The target is a helix-turn-helix protein from the bacterial family Dermacoccaceae, and the sequence used here may be just one domain of it. Its binding site is a mostly helical surface, where hydrophobic residues lie alongside charged and polar ones.

Target sequence: MKTSKAAAPSESAVARLIGESRLMVLVAAQQPRTTSELADACFMSAPSASRHAAVLREAGLISSTRCGQTVVHAMTQLGALLLCGMNGC

Starting design, an 80-residue minibinder: SEPEEVEELAEAFIRLMAIIAREAAEEGRDFDEEDIEEFFEFFERVIETNPELAEEFKKLTGRDKIYEIFKEFIKARAED

This is the structural model for those sequences.
Amino acid sequence: MKTSKAAAPSESAVARLIGESRLMVLVAAQQPRTTSELADACFMSAPSASRHAAVLREAGLISSTRCGQTVVHAMTQLGALLLCGMNGC
Amino acid sequence: SEPEEVEELAEAFIRLMAIIAREAAEEGRDFDEEDIEEFFEFFERVIETNPELAEEFKKLTGRDKIYEIFKEFIKARAED
């Protein structure tokens, strides 16, 4: 039977430092999504999703491209590397 | 994998750390050396999960340089 040793406590602590809601937005951006699509996928308001996306973009973990009146967000290679480190690819 | 990829990853982690530290300050929470060390350990774990990055990181004498940059962020916050 599996024990608690299968999940490292440091992974949970890092998720808290990054912000669990913000990390959900990064995960949702694994495929290109508008801000409202991110908000829906993460069960949060569009303004909240926009604020998290702005932080992730500033850090270089997502890219954001204006397509007409909307902005489309997509995870970068650096964002993918970060998620790999959390999940142990 | 290019030598730039490790540096780009380090820059992303430093930017994220700086933003989180600013958010903590705005909310009256501590962001101290233990938090910085935790970020650095996570950065090293990300490096280790990718064999090409791990090999590139070994070639750099820059581990100490990267850690010094992390420490400079601590000093900057302490002075304010």
């Amino acid at each position: 039977m599996k024990t608690s040793k299968a999940a490292a406590p440091s992974e949970s602590a890092v998720a808290r430092l990054i912000g669990e809601s913000r990390l959900m937005v990064l995960v949702a951006a694994q495929q290109p999504r508008t801000t409202s699509e991110l908000a829906d996928a993460c069960f949060m308001s569009a303004p909240s999703a926009s604020r998290h996306a702005a932080v992730l973009r500033e850090a270089g973990l997502i890219s954001s491209t204006r397509c007409g009146q909307t902005v489309v967000h997509a995870m970068t290679q650096l964002g993918a590397l970060l998620l790999c480190g959390m999940n142990g690819c | 994998s290019e030598p730039e990829e490790v540096e780009e990853l380090a820059e992303a982690f430093i930017r994220l750390m700086a933003i989180i530290a600013r958010e903590a300050a705005e909310e009256g929470r501590d962001f101290d050396e233990e938090d910085i060390e935790e970020f650095f350990e996570f950065f090293e774990r990300v490096i280790e999960t990718n064999p090409e990055l791990a090999e590139e990181f070994k070639k750099l004498t820059g581990r100490d340089k990267i850690y010094e940059i992390f420490k400079e962020f601590i000093k900057a916050r302490a002075e304010d």

The binder's first helix runs across target residues L78, A59, V55 and I18, with salt bridges to the target's E58 and R22. Its second helix covers the target's L17, V14 and a stretch from L81 to M86.

All structures and binding effects here are computed, so treat them as informed guesses rather than measurements. Each candidate carries mutations in the binder and is compared with the template, the best design up to that point.

## Candidate 1: A12S and I19S

In the first helix, A12 grazes target A59 and L78, while I19 rests on target V55 and E58. If these two serines were the only difference from the template, would predicted binding stay the same?

Result: No, it would increase, and this becomes the template. S12 hydrogen-bonds to the backbone of target A59, and S19 to target E58. Small hydroxyl groups seem to suit these polar partners, though either mutation could be responsible.

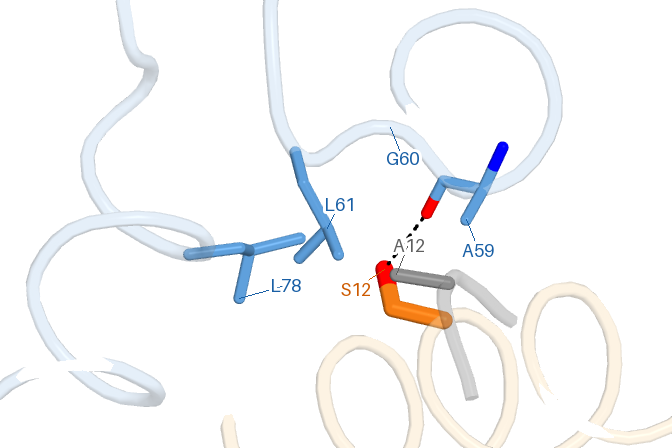
A12S near target A59, G60, L61 and L78, with the old side chain in gray, the new one in orange and target residues in blue. In every panel, a dashed line is a polar contact in that particular model; a bond that most other predictions lack is treated as absent in the text.

## Candidate 2: I20L and L53Y

I20 sits against target L17 and I18, and L53, in the third helix, against target L81. Is the I20L/L53Y candidate a predicted improvement?

Result: No, it's a big step backward. Y53 still meets target L81, but L20 keeps only I18, and other contacts rearrange, with binder F13 leaving target L82. Both new residues can pack against hydrophobic surfaces, so shape may be the problem.

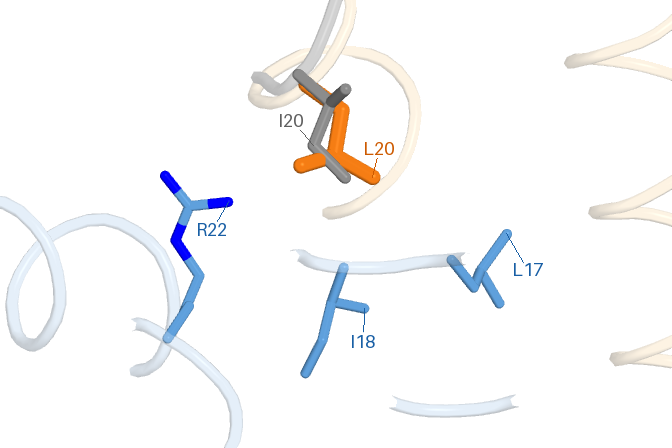
I20L beside target L17, I18 and R22.

## Candidate 3: E8N and I20L

E8, in the first helix, only brushes target L78, while I20 contacts target L17 and I18. Do E8N and I20L make the modelled association less stable?

Result: Yes, much less stable, with no reliable binding arrangement. I20L appears in both this setback and the previous one, hinting that isoleucine's branching matters, but it is never tested alone.

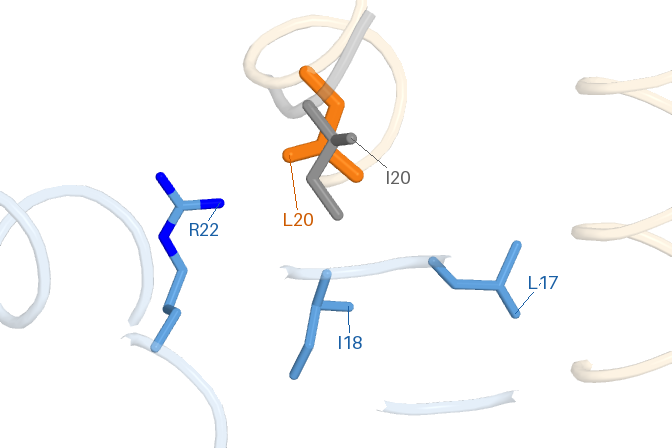
I20L with target L17, I18 and R22.

## Candidate 4: F13W

F13 reaches from the first helix to target L82. With tryptophan here as the only change, would predicted binding hold steady?

Result: No, it would fall sharply. W13 still touches L82, but binder D35, F39 and L53 lose their contacts with target L17, I18 and L81, respectively, and F39 settles on L17. The larger ring probably nudges the surrounding packing out of place.

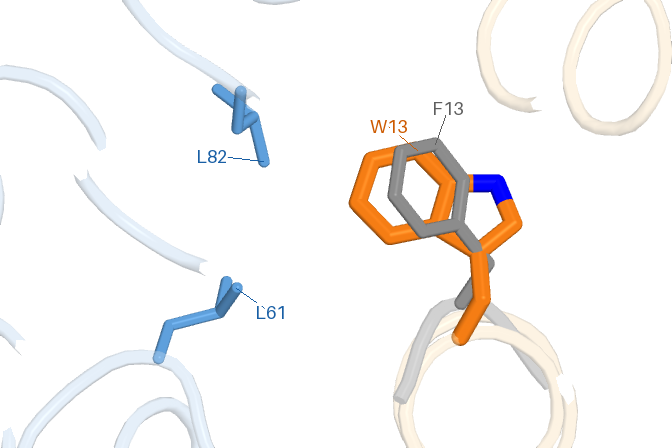
F13W near target L61 and L82.

## Candidate 5: V46E

V46, in the second helix, leans on target L81. Is a glutamate here expected to improve on the template?

Result: No, it's far worse, and the binder has no convincing placement. The likely cost is burying a charge against a leucine, which cannot replace the water that a carboxylate gives up.

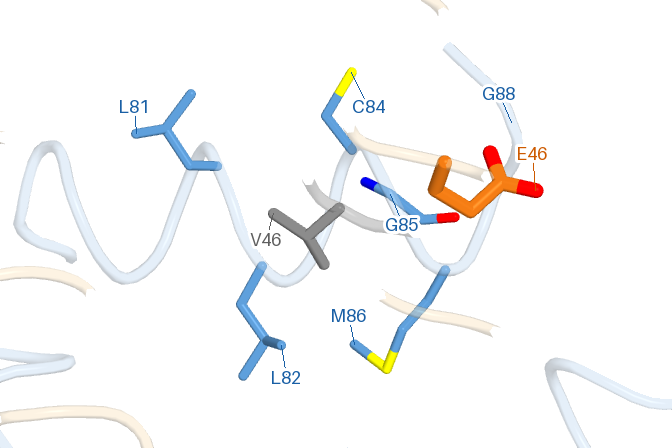
V46E among target L81, L82, C84, G85 and M86.

## Candidate 6: E34W

E34, also in the second helix, lies against target K2 and forms a salt bridge with it. Does E34W destabilize the predicted complex?

Result: Yes, greatly, leaving the binding mode uncertain. Tryptophan cannot keep the salt bridge and adds bulk in a charged neighborhood. Either might hurt, although one contact near the target's terminus hardly explains so large a drop.

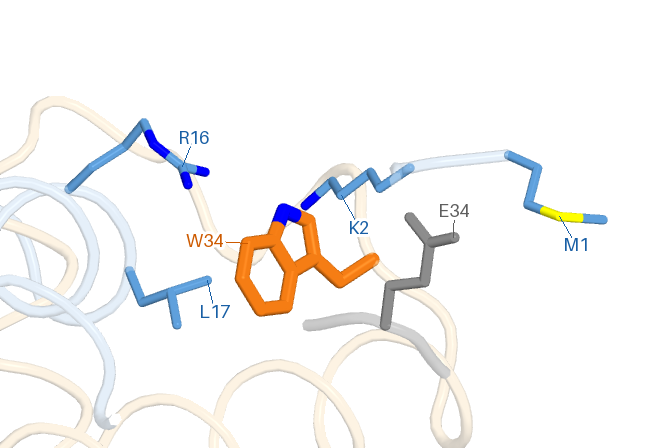
E34W, laid onto the template's pose, near target M1, K2, R16 and L17.

## Candidate 7: L16V, E23A and F42W

L16 touches target I18 and L61, E23 pairs with target R22, and F42 nestles among target V14, L82, G85 and M86. Would predicted binding be unchanged by these three mutations?

Result: No, it would drop steeply, and no dependable pose emerges. Crowding at position 42 and the loss of E23's charge are both plausible causes, but the three effects cannot be separated.

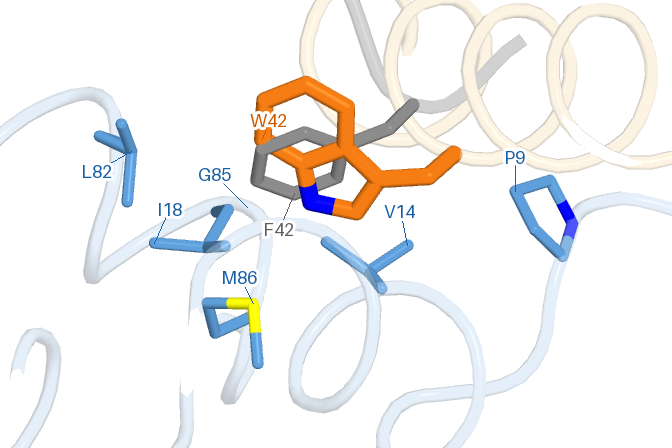
F42W, laid onto the template's pose, among target V14, I18, L82, G85 and M86.

## Candidate 8: F13R and R15T

F13 contacts target L82, and nearby R15 lies along target A59. Does the F13R/R15T candidate beat the template in predicted binding?

Result: No, it falls far behind, with its position on the target unresolved. Arginine brings a charge to a hydrophobic contact, and threonine lacks the old side chain's reach. Either could be to blame.

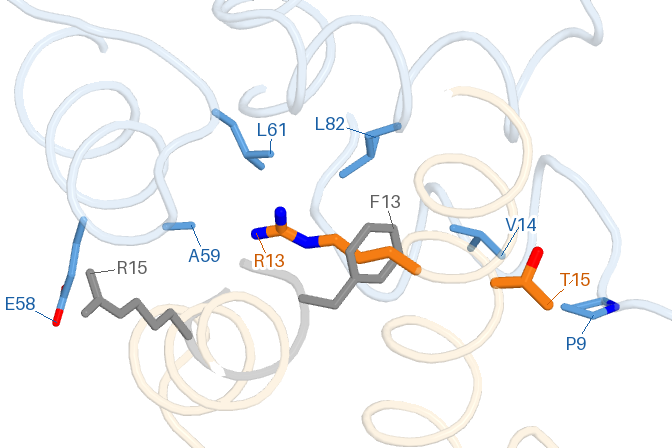
F13R and R15T, laid onto the template's pose, near target E58, A59, L61 and L82.

## Candidate 9: L16A

L16, midway along the first helix, meets target I18 and L61. Does trimming it to alanine make the modelled association less stable?

Result: No, stability is about the same, and the template stays. A16 only skims target A59, L61 and L78, and the binder shifts. Binder L9 gains target Q77, while S12 and F13 gain target L78. These contacts may offset the loss of S12's hydrogen bond, R15's packing and E23's salt bridge.

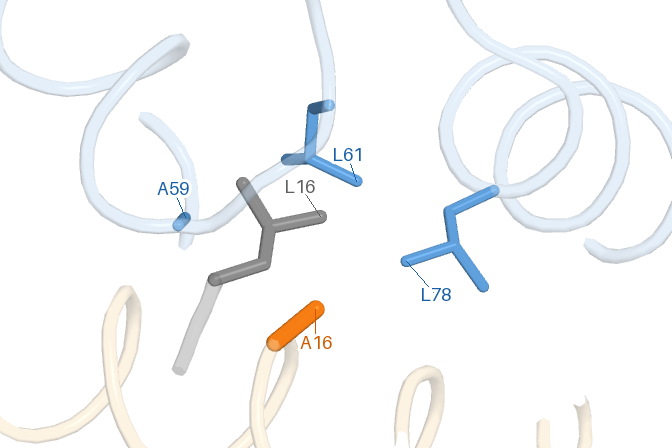
L16A near target A59, L61 and L78, with the old binder laid onto the new pose.

## Candidate 10: E38D

E38, in the second helix, forms a salt bridge with target R16. If E38D were the only difference, would predicted binding remain the same?

Result: No, it would decrease. D38 keeps the bridge and touches target L17, as binder F39 and F42 now do. However, binder D35 leaves L17 and F42 leaves target G85. The shorter side chain may preserve its charge pair at the expense of nearby packing.

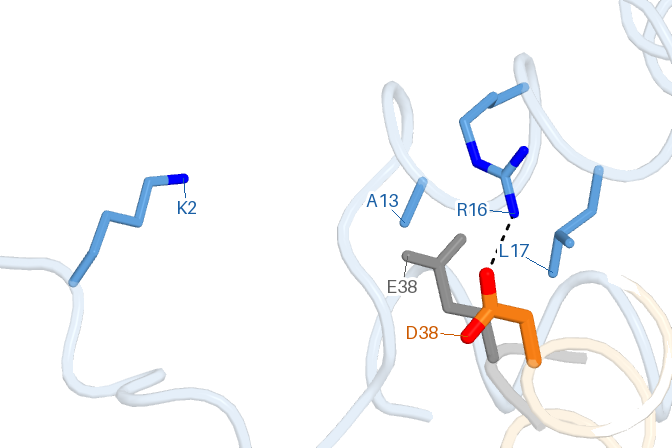
E38D beside target K2, A13, R16 and L17.

## Candidate 11: E38I, R45Y and N50R

E38 pairs with target R16, R45 hydrogen-bonds to the backbone of target P9 and G85, and loop residue N50 grazes target L81. Are these three mutations a predicted improvement?

Result: No, they are a major step backward, and the pose is unreliable. Isoleucine cannot form the salt bridge and tyrosine is unlikely to reproduce arginine's hydrogen bonds, but no one mutation can be singled out.

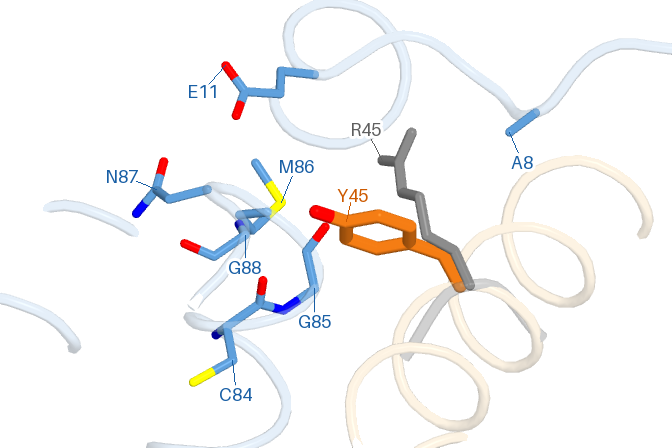
R45Y, laid onto the template's pose, near target A8, E11, G85 and M86.

## Candidate 12: E5L

E5, near the start of the first helix, has no lasting contact with the target. Does leucine here make the predicted association less stable?

Result: No, it becomes more stable, and E5L joins the template. L5 packs against target Q77 and L81, and binder T49 picks up target C84. Leucine favors helices and probably helps by extending the hydrophobic contact surface.

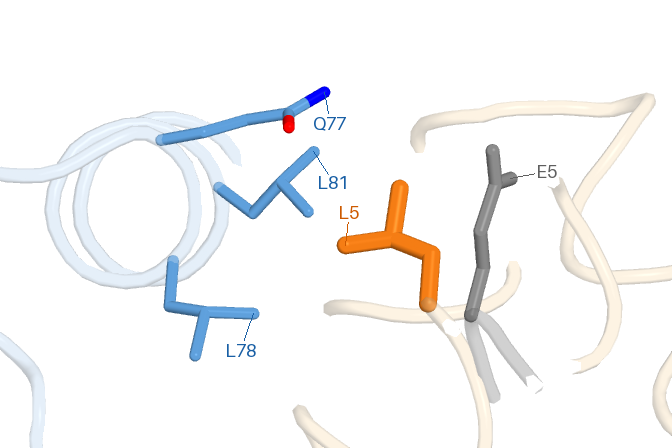
E5L next to target Q77, L78 and L81.

## Candidate 13: D35E, E56Q and T61G

D35, in the second helix, touches target L17. Neither E56 in the third helix nor T61 in a loop makes a consistent target contact. Would these mutations leave predicted binding where it is?

Result: No, it would rise, and all three carry forward. E35 stays on target L17 and binder F31 joins it, while Q56 and G61 remain off the interface. Binder L16, V46 and T49 lose contact with target A59, L82 and C84, respectively. Better coverage of L17 may help, but the contacts don't clearly explain the gain.

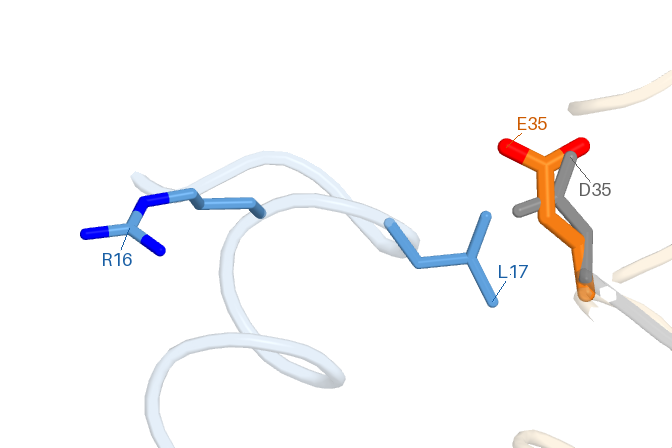
D35E beside target R16 and L17.

## Candidate 14: M17L and E38A

Binder M17, in the first helix, rests on target L17. In the current template, E38 only brushes target A13 and V14. Is M17L/E38A expected to be an improvement?

Result: No, it's much worse. The new leucine hardly reaches target L17, and A38 touches target S10. Methionine's flexible reach may matter, as may the charge lost at position 38.

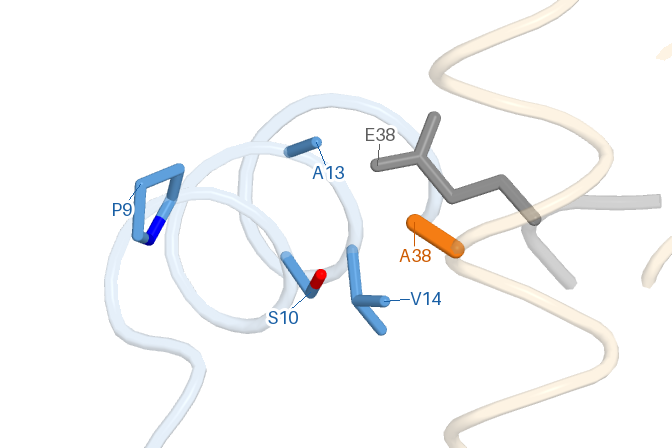
E38A near target P9, S10, A13 and V14.

## Candidate 15: E8R, M17L and F42L

E8 lies on target L78, M17 on target L17, and F42 among target V14, L82, G85 and M86. Do these mutations destabilize the modelled complex?

Result: Yes, substantially. R8 keeps target L78, but binder position 17 loses its contact and L42 holds only target V14. Binder L9 and F39 also lose contacts, though L16 gains target A59 and E38 pairs with target R16 again. Thinner hydrophobic packing is a likely cause, with each mutation's share unknown.

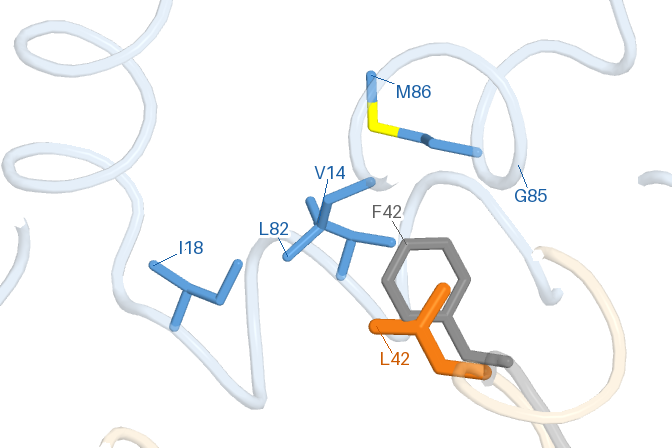
F42L among target V14, I18, L82, G85 and M86.

## Candidate 16: A24K, V46T and T49L

V46 contacts target L81, while A24 in the first helix and T49 in the second have no regular target partners. With just these three changes, would predicted binding stay level?

Result: No, it would decline greatly. T46 touches target L81 and G85, L49 reaches target C84, and K24 stays clear. Yet binder L9 and L53 leave target L81, and F13 leaves target L82. The new contacts may displace more useful ones, or a polar group at position 46 may again be unwelcome.

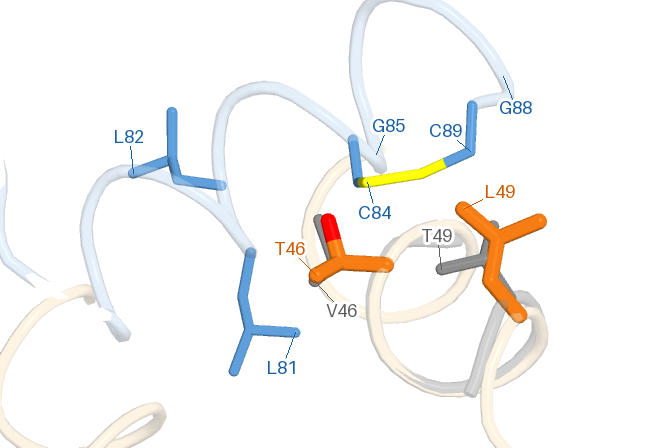
V46T and T49L near target L81, L82, C84 and G85.

## Candidate 17: R15I, S19N and E23W

Along the first helix, R15 touches target A59, S19 now rests on target V55, and E23 pairs with target R22. Is this candidate a predicted improvement?

Result: No, it's far worse, with no trustworthy pose. Removing two charges and enlarging the serine may spoil the fit along this polar edge, though the individual effects are unknown.

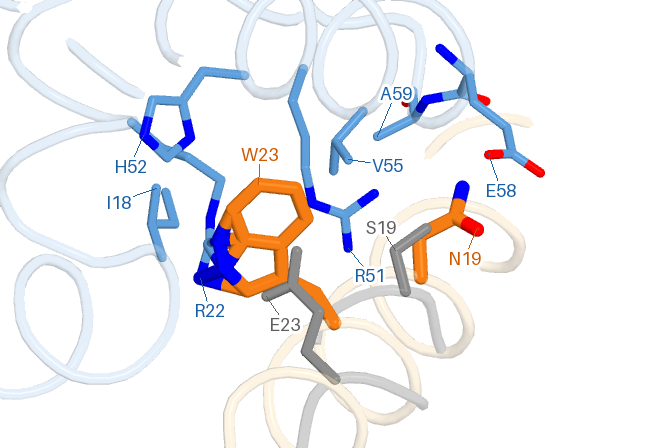
S19N and E23W near target I18, R22, V55 and E58.

## What the predictions favor

The best design overall is candidate 13, carrying E5L, A12S, I19S, D35E, E56Q and T61G. It is predicted to bind far better than the starting design, with a confidently modelled interface.

Final sequence: SEPELVEELAESFIRLMASIAREAAEEGRDFDEEEIEEFFEFFERVIETNPELAEQFKKLGGRDKIYEIFKEFIKARAED

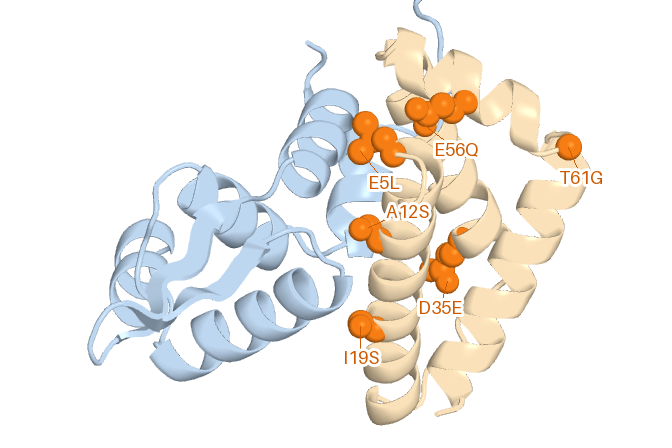
The final complex, with the target in pale blue, the binder in pale orange and side chains that differ from the start as orange spheres.

The predictions favor hydrophobic cover for the target's L78, L81 and L82, supplied by binder L5, L9, F13, V46 and L53, with F42 spanning target V14, L82, G85 and M86. Single mutations support leucine at binder position 5, phenylalanine over tryptophan at 13, and valine over glutamate at 46. Binder M17, I20, F31, E35 and F39 cover target L17 and I18. M17, I20 and F42 look worth keeping, though they are only ever changed alongside other residues. Position 16 tolerates alanine, with a shift in pose.

Around that core, the predictions favor the pair of small serines at binder positions 12 and 19, and glutamate at 34 and 38. The best design also retains salt bridges from binder R22 to target E58 and from binder E23 to target R22. Avoid charges in the hydrophobic core, tryptophan at 13 or 34, and the assumption that a similar side chain will fit equally well.